Researcher: What is the target?

Modeller: A PaaI family thioesterase from Pseudomonadota. Its site combines a sheet's edge and face with a neighbouring helix. All structures and binding outcomes here are computed, not measured.

Researcher: The target sequence is MTLLDVTMAVAARSLQRDMGCVTIEMKTSFMQPARGPLVAKGVVLHRTRSMAYTEARVFDASGRLCSHATGTLKYM

The starting 87-residue minibinder, our first parent sequence, is SREEIKEAVVDLFVEEAEERGLSVQEVMTDVMQFLLAVAAADGEPVEMEVEVGDDGDDEDEIREVLREMLEQLSDETLERVLRILSQ

Predicted structure:
């Protein structure tokens, strides 16, 4: 279980009183080891009133994709 | 203040990353997606980009990445993130 999974589980419990946000799914693929300077780019691909769909990508200095992650969060 | 909130949030994320042995890559992807989801709930911009220097395993570089992410959040979103993490 990743740091983000644990943090989101705690956050979902805390937010349930006011806003509520729970992680439904997170998937990370590691294509290659990250070396040297890195750039991460994150985006919300789609948001509804109840859901956020997220993506994050990490690139090395050569522009090669080192890891790719997607997430689905439900606002409660 | 904003700077105090940022450092408190950084400390909480670093503590968790150390306990789980997370790489800079994992911090960059996992934390970024969480912050973007929280920011989106506030109607904030839905994109984020961060850079880290030469070596990704140093705690100081993890802290720099986290500060760069948090600097892109509004005060409202940052305060909410702290509330979420602090219980």

Binder D30 hydrogen-bonds to target T2 and touches L4; binder M48 pairs backbones with target G42. Is D30E with M48L predicted to be an improvement?

Modeller: Yes, and this becomes the parent sequence. E30 touches target L4 and F30, while L48 keeps the pairing. Glutamate's reach may help, though neither mutation is isolated.

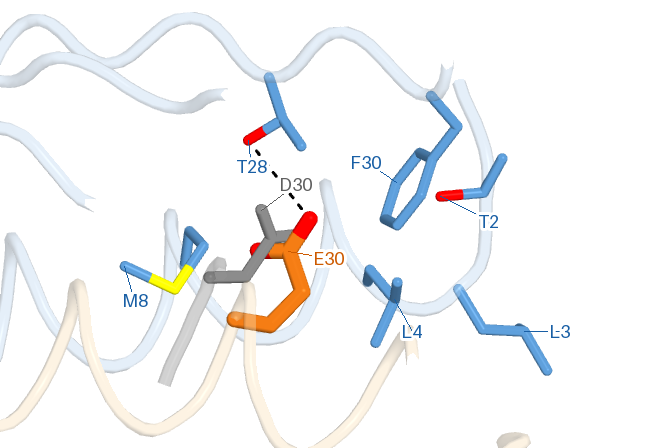
D30E near target T2, L4 and F30, with the old side chain gray, the new orange and target residues blue. In every panel, a dashed line is a polar contact in that particular model; the text counts only contacts that most of the models share.

Researcher: Binder E16 hydrogen-bonds to target T7, and binder V50 contacts target A40. With E16N and V50A, does the binder hold on differently?

Modeller: Not appreciably in the prediction, so the parent sequence stays. N16 loses contact, while A50 keeps a backbone bond to target A40. Both original side chains seem dispensable.

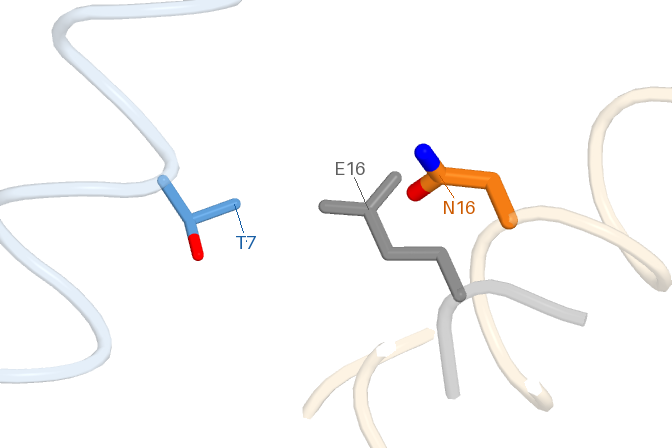
E16N beside target T7.

Researcher: Binder Q25 hydrogen-bonds to the target backbone at Q32, A34 and C66. Binder A40 touches target V44, and binder L48 pairs with target G42. True or false: Q25G, A40L and L48M weaken predicted binding.

Modeller: True, greatly; no reliable complex emerges. Glycine cannot supply glutamine's side-chain bonds, and leucine may crowd alanine's spot.

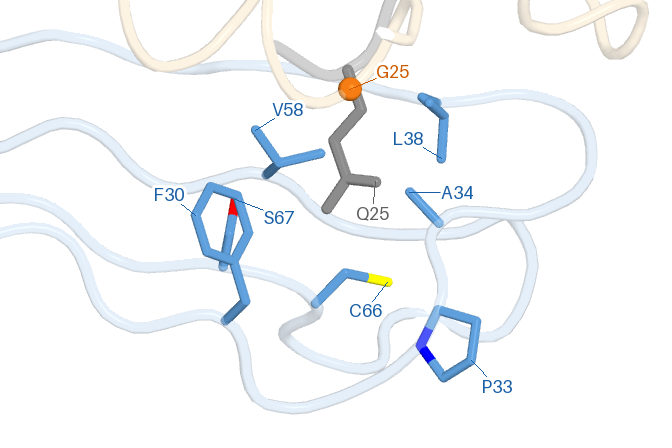
Q25G near target F30, A34 and C66.

Researcher: Binder Q25 also touches target F30, while binder F34 meets target M8 and A11. Would Q25N with F34V make the complex more or less stable?

Modeller: Less stable, as modelled. N25 bonds to target S67 but loses the backbone bonds, and V34 retains only target M8. Both may be too short.

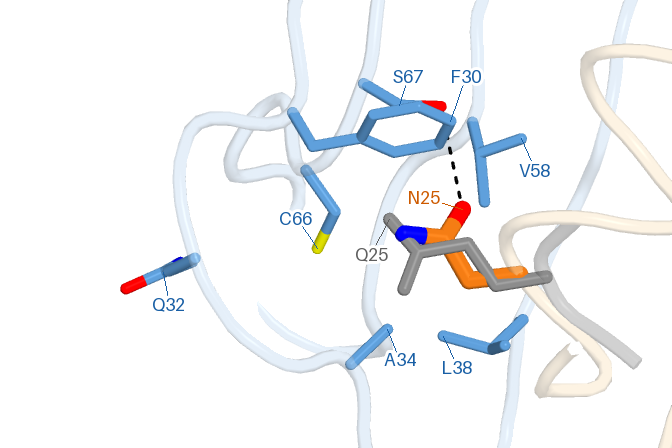
Q25N near target F30, A34 and S67.

Researcher: Binder R20 grazes target L3, and binder V50 rests against target A40. Is R20I with V50Y neutral for binding?

Modeller: No, it is predicted to be very detrimental. I20 has no lasting contact, Y50 keeps valine's contacts, and binder Q25 loses bonds to target Q32 and A34. Since alanine is tolerated, tyrosine's bulk may disturb the fit.

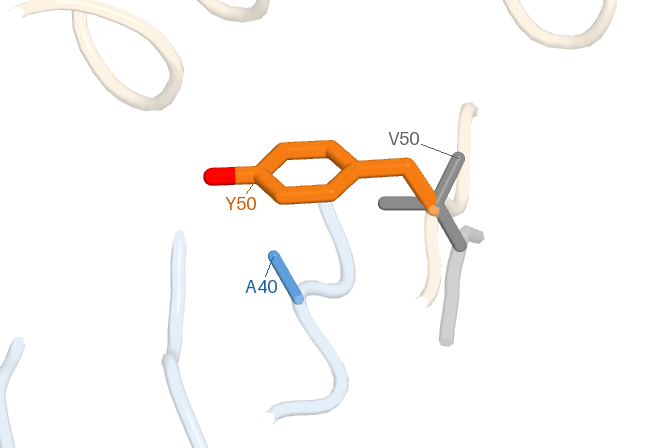
V50Y beside target A40.

Researcher: Binder L22 touches target L4, binder Q33 hydrogen-bonds to target T54 and T70, and binder V50 pairs with target A40. Do L22M, Q33M and V50A improve on the parent sequence?

Modeller: Yes, predicted binding improves, and all three carry forward. M33 spreads across target M8, M26, T54, E55, A56, A69 and T70. M22 grazes target V6, and A50 stays paired. Flexible methionine plausibly suits this largely nonpolar patch, though its contribution is not isolated.

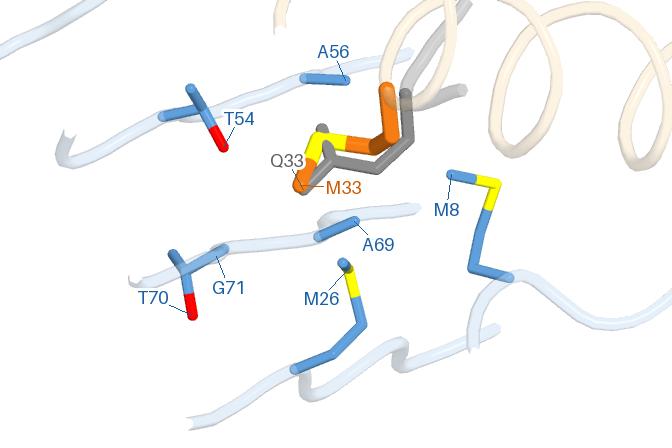
Q33M among target M26, T54, A56 and A69.

Researcher: Binder E16 touches target L4 and V6, while binder F34 and V38 meet target A11 and M19, respectively. Do E16L, F34Y and V38W change the hold?

Modeller: Yes, the predicted hold is far weaker. L16 disengages, Y34 moves to target M19, C21, M26 and L73, and W38 bonds to target M19's backbone. The binder shifts, perhaps to accommodate the larger aromatics.

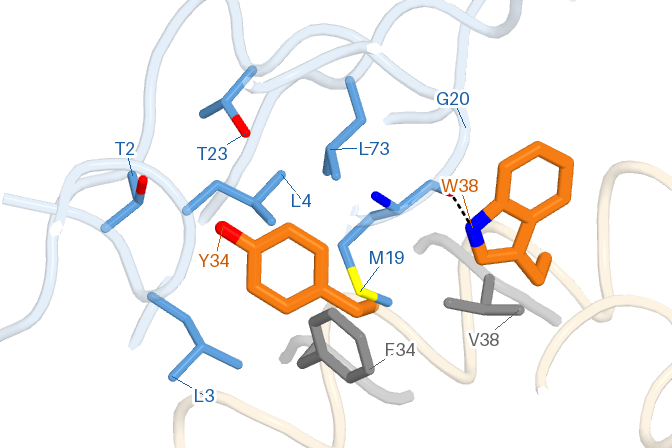
F34Y and V38W near target M19 and L73.

Researcher: Binder A37's backbone bonds to target Y75, and binder P45 has no consistent contact. True or false: the A37N, P45N variant binds less well.

Modeller: False; it is predicted to bind better and becomes the parent sequence. N37 hydrogen-bonds to target T54 and touches L73, while N45 bonds to target R47. Either small amide may help by satisfying a polar partner.

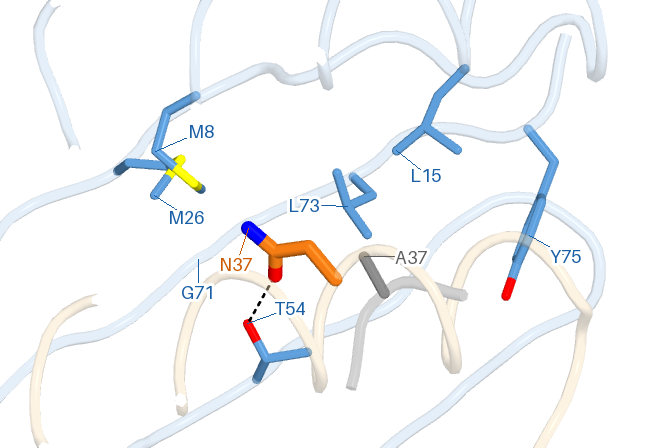
A37N near target T54, L73 and Y75.

Researcher: Binder M69 brushes target A40, and binder I84 sits against target V10 and A11. How would M69L with I84L affect the complex's stability?

Modeller: Predicted stability falls. L69 loses contact, and L84 only skims target S14, L15 and D18. Isoleucine's branching may fit this helix better.

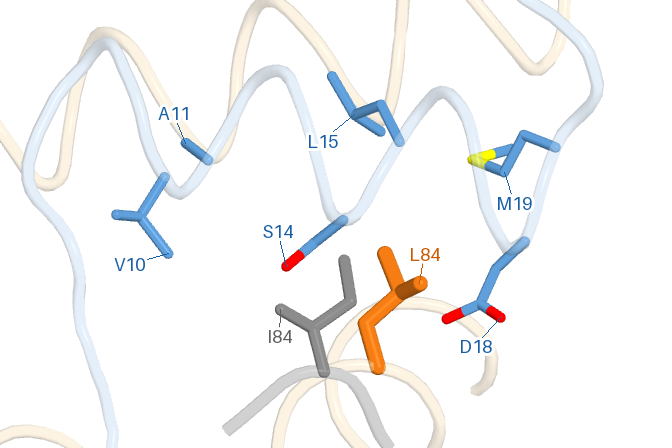
I84L near target V10, A11 and L15.

Researcher: Binder E30 bonds to target L4's backbone, and binder F34 touches target T7, M8 and A11. Is E30P with F34L neutral?

Modeller: No, predicted binding drops sharply. P30 touches target L4 without the bond, and L34 keeps only target M8. Proline probably strains the binder's helix, while leucine covers less surface.

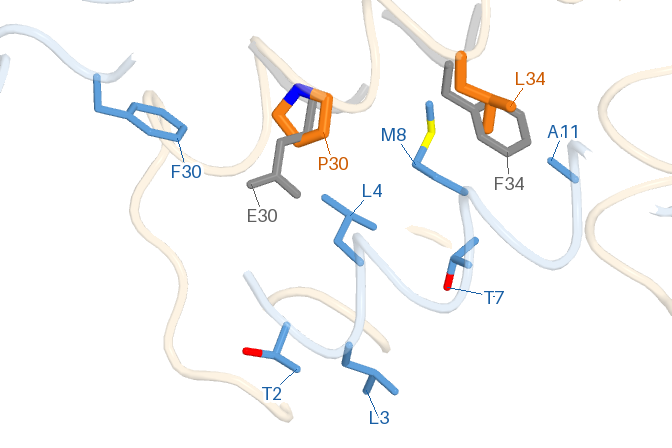
F34L and E30P near target L4, T7, M8 and A11.

Researcher: Binder E16 touches target L3, and binder R80 touches target M19. Is the E16F, R80Y variant an improvement?

Modeller: No, it is predicted to be roughly equal and is not kept. F16 loses contact, while Y80 still meets target M19, its ring perhaps replacing arginine's nonpolar stem.

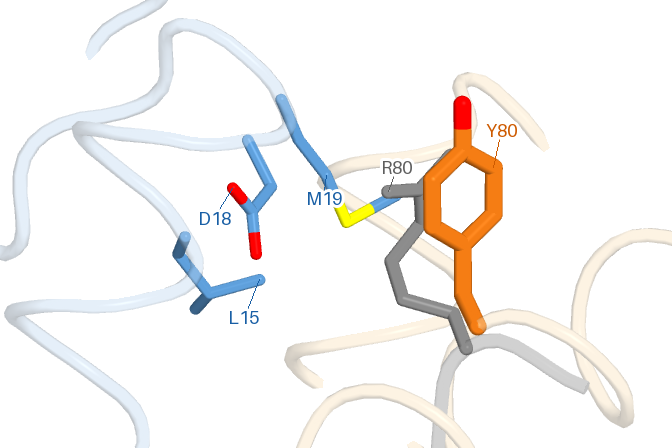
R80Y near target L15, D18 and M19.

Researcher: Binder M28 lies across target L38, V39 and A40, and binder L85 grazes target T7. Does the hold change with M28I and L85H?

Modeller: Yes, the modelled hold weakens greatly. I28 only brushes target L38, A40 and V58, suggesting methionine's reach matters. H85 still grazes target T7, but its polarity could also contribute.

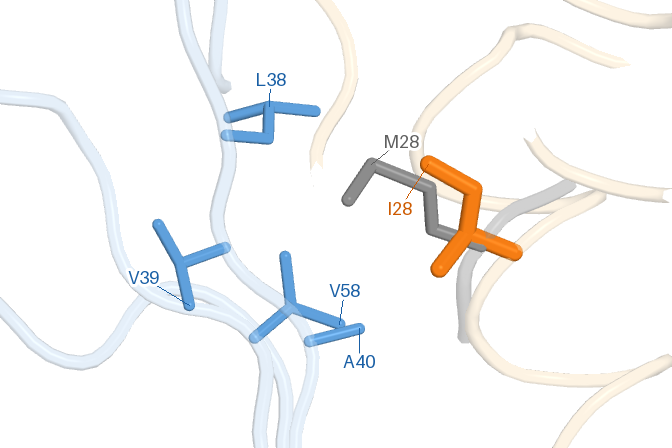
M28I near target L38, V39 and A40.

Researcher: Binder L36 nestles against target G42, V43, T54 and A56, and binder R80 meets target M19. True or false: L36Y with R80M weakens predicted binding.

Modeller: True, severely, and the binder cannot be placed with confidence. Tyrosine may be too large against the sheet, though R80M could share responsibility.

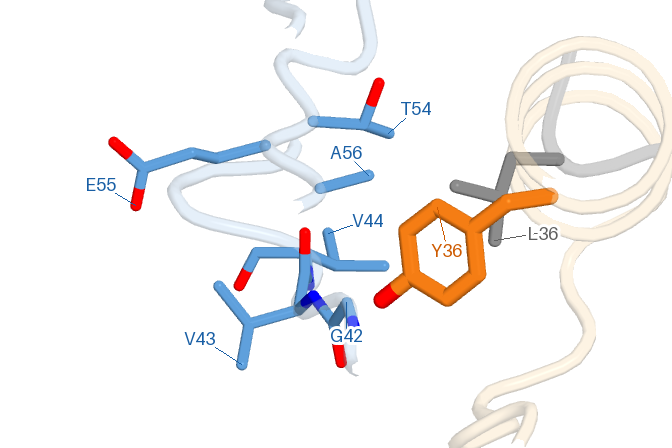
L36Y near target G42, V43, T54 and A56.

Researcher: Binder E26 touches target F30, and binder D58 forms a salt bridge with target R35. Would E26D with D58E make the complex more or less stable?

Modeller: Less stable, by prediction. D26 touches target L4 instead, and E58 loses the bridge. With charges unchanged, side-chain length probably matters.

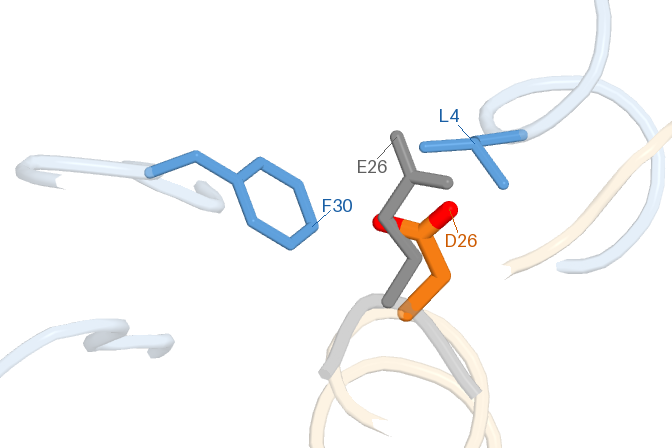
E26D near target L4 and F30.

Researcher: Binder L48 pairs with target G42, and binder Q87 hydrogen-bonds to target S14. Are L48F and Q87L neutral together?

Modeller: No, they are predicted to be highly detrimental. F48 stays paired, L87 trades its bond for contact with target V10, and binder G43 loses its bond to target R47. Added bulk or lost polar bonding could be responsible.

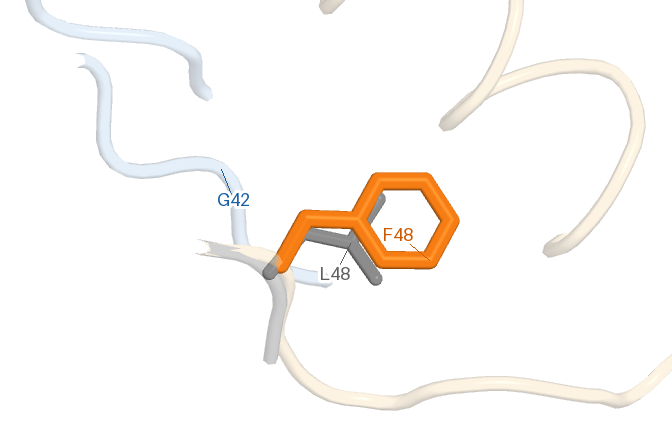
L48F beside target G42.

Researcher: Binder K6 lacks a regular partner, while binder E47 and D54 touch target V43 and G36, respectively. Do K6I, E47G and D54E improve predicted binding?

Modeller: No, they are a step backward. I6 remains unengaged, G47 skims target G42 and V43, and E54 moves to target P37. Glycine may loosen the binder's pairing strand.

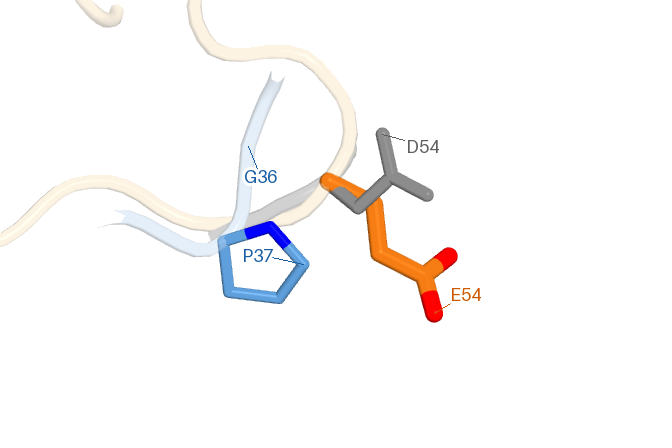
D54E near target G36 and P37.

Researcher: Binder F13 has no persistent target contact, and binder E49 touches target K41. With F13M and E49Q, is the hold any different?

Modeller: Yes, it is predicted to be much weaker. M13 stays unengaged and Q49 touches target V39 and K41, so the contacts explain little. Altered internal packing or lost charge attraction is possible.

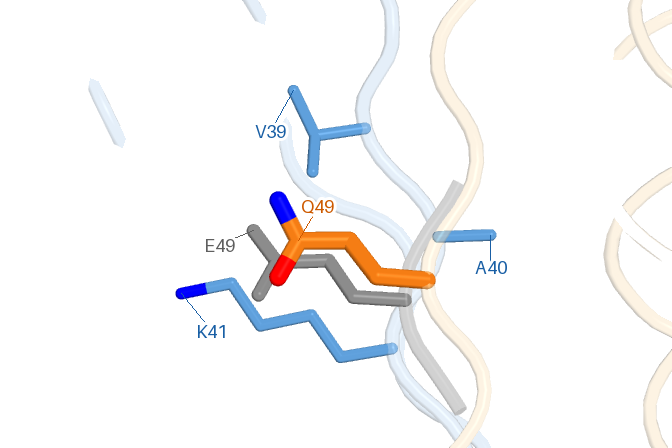
E49Q near target V39, A40 and K41.

Researcher: Which design is best overall?

Modeller: The one carrying L22M, D30E, Q33M, A37N, P45N, M48L and V50A, predicted to bind far better than the start, with a confidently modelled interface: SREEIKEAVVDLFVEEAEERGMSVQEVMTEVMMFLLNVAAADGENVELEAEVGDDGDDEDEIREVLREMLEQLSDETLERVLRILSQ

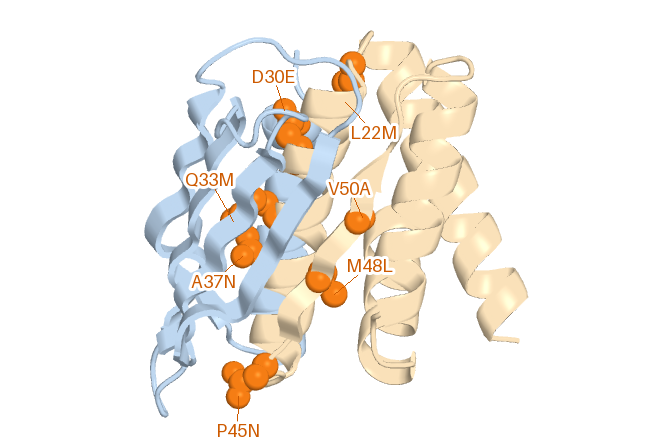
The final complex, target pale blue and binder pale orange, with mutated side chains as orange spheres.

Researcher: What does this target want from a binder?

Modeller: The predictions favor a strand pairing binder positions 46, 48, 50 and 52 with the target's sheet edge, beside a helix covering its face. That helix presents nonpolar M28, M32, M33 and L36 to the sheet, while binder F34 and I84 meet the target's helix. Polar side chains with suitable reach complete the fit: binder Q25 and E30 bond to target backbone, and binder N37 and N45 to target T54 and R47.

The predictions disfavor shortening binder positions 25, 28 or 34, putting proline at 30 or glycine at 47, and adding bulk at 36, 38, 40, 48 or 50. These cautions are inferences, since each comes from combined mutations.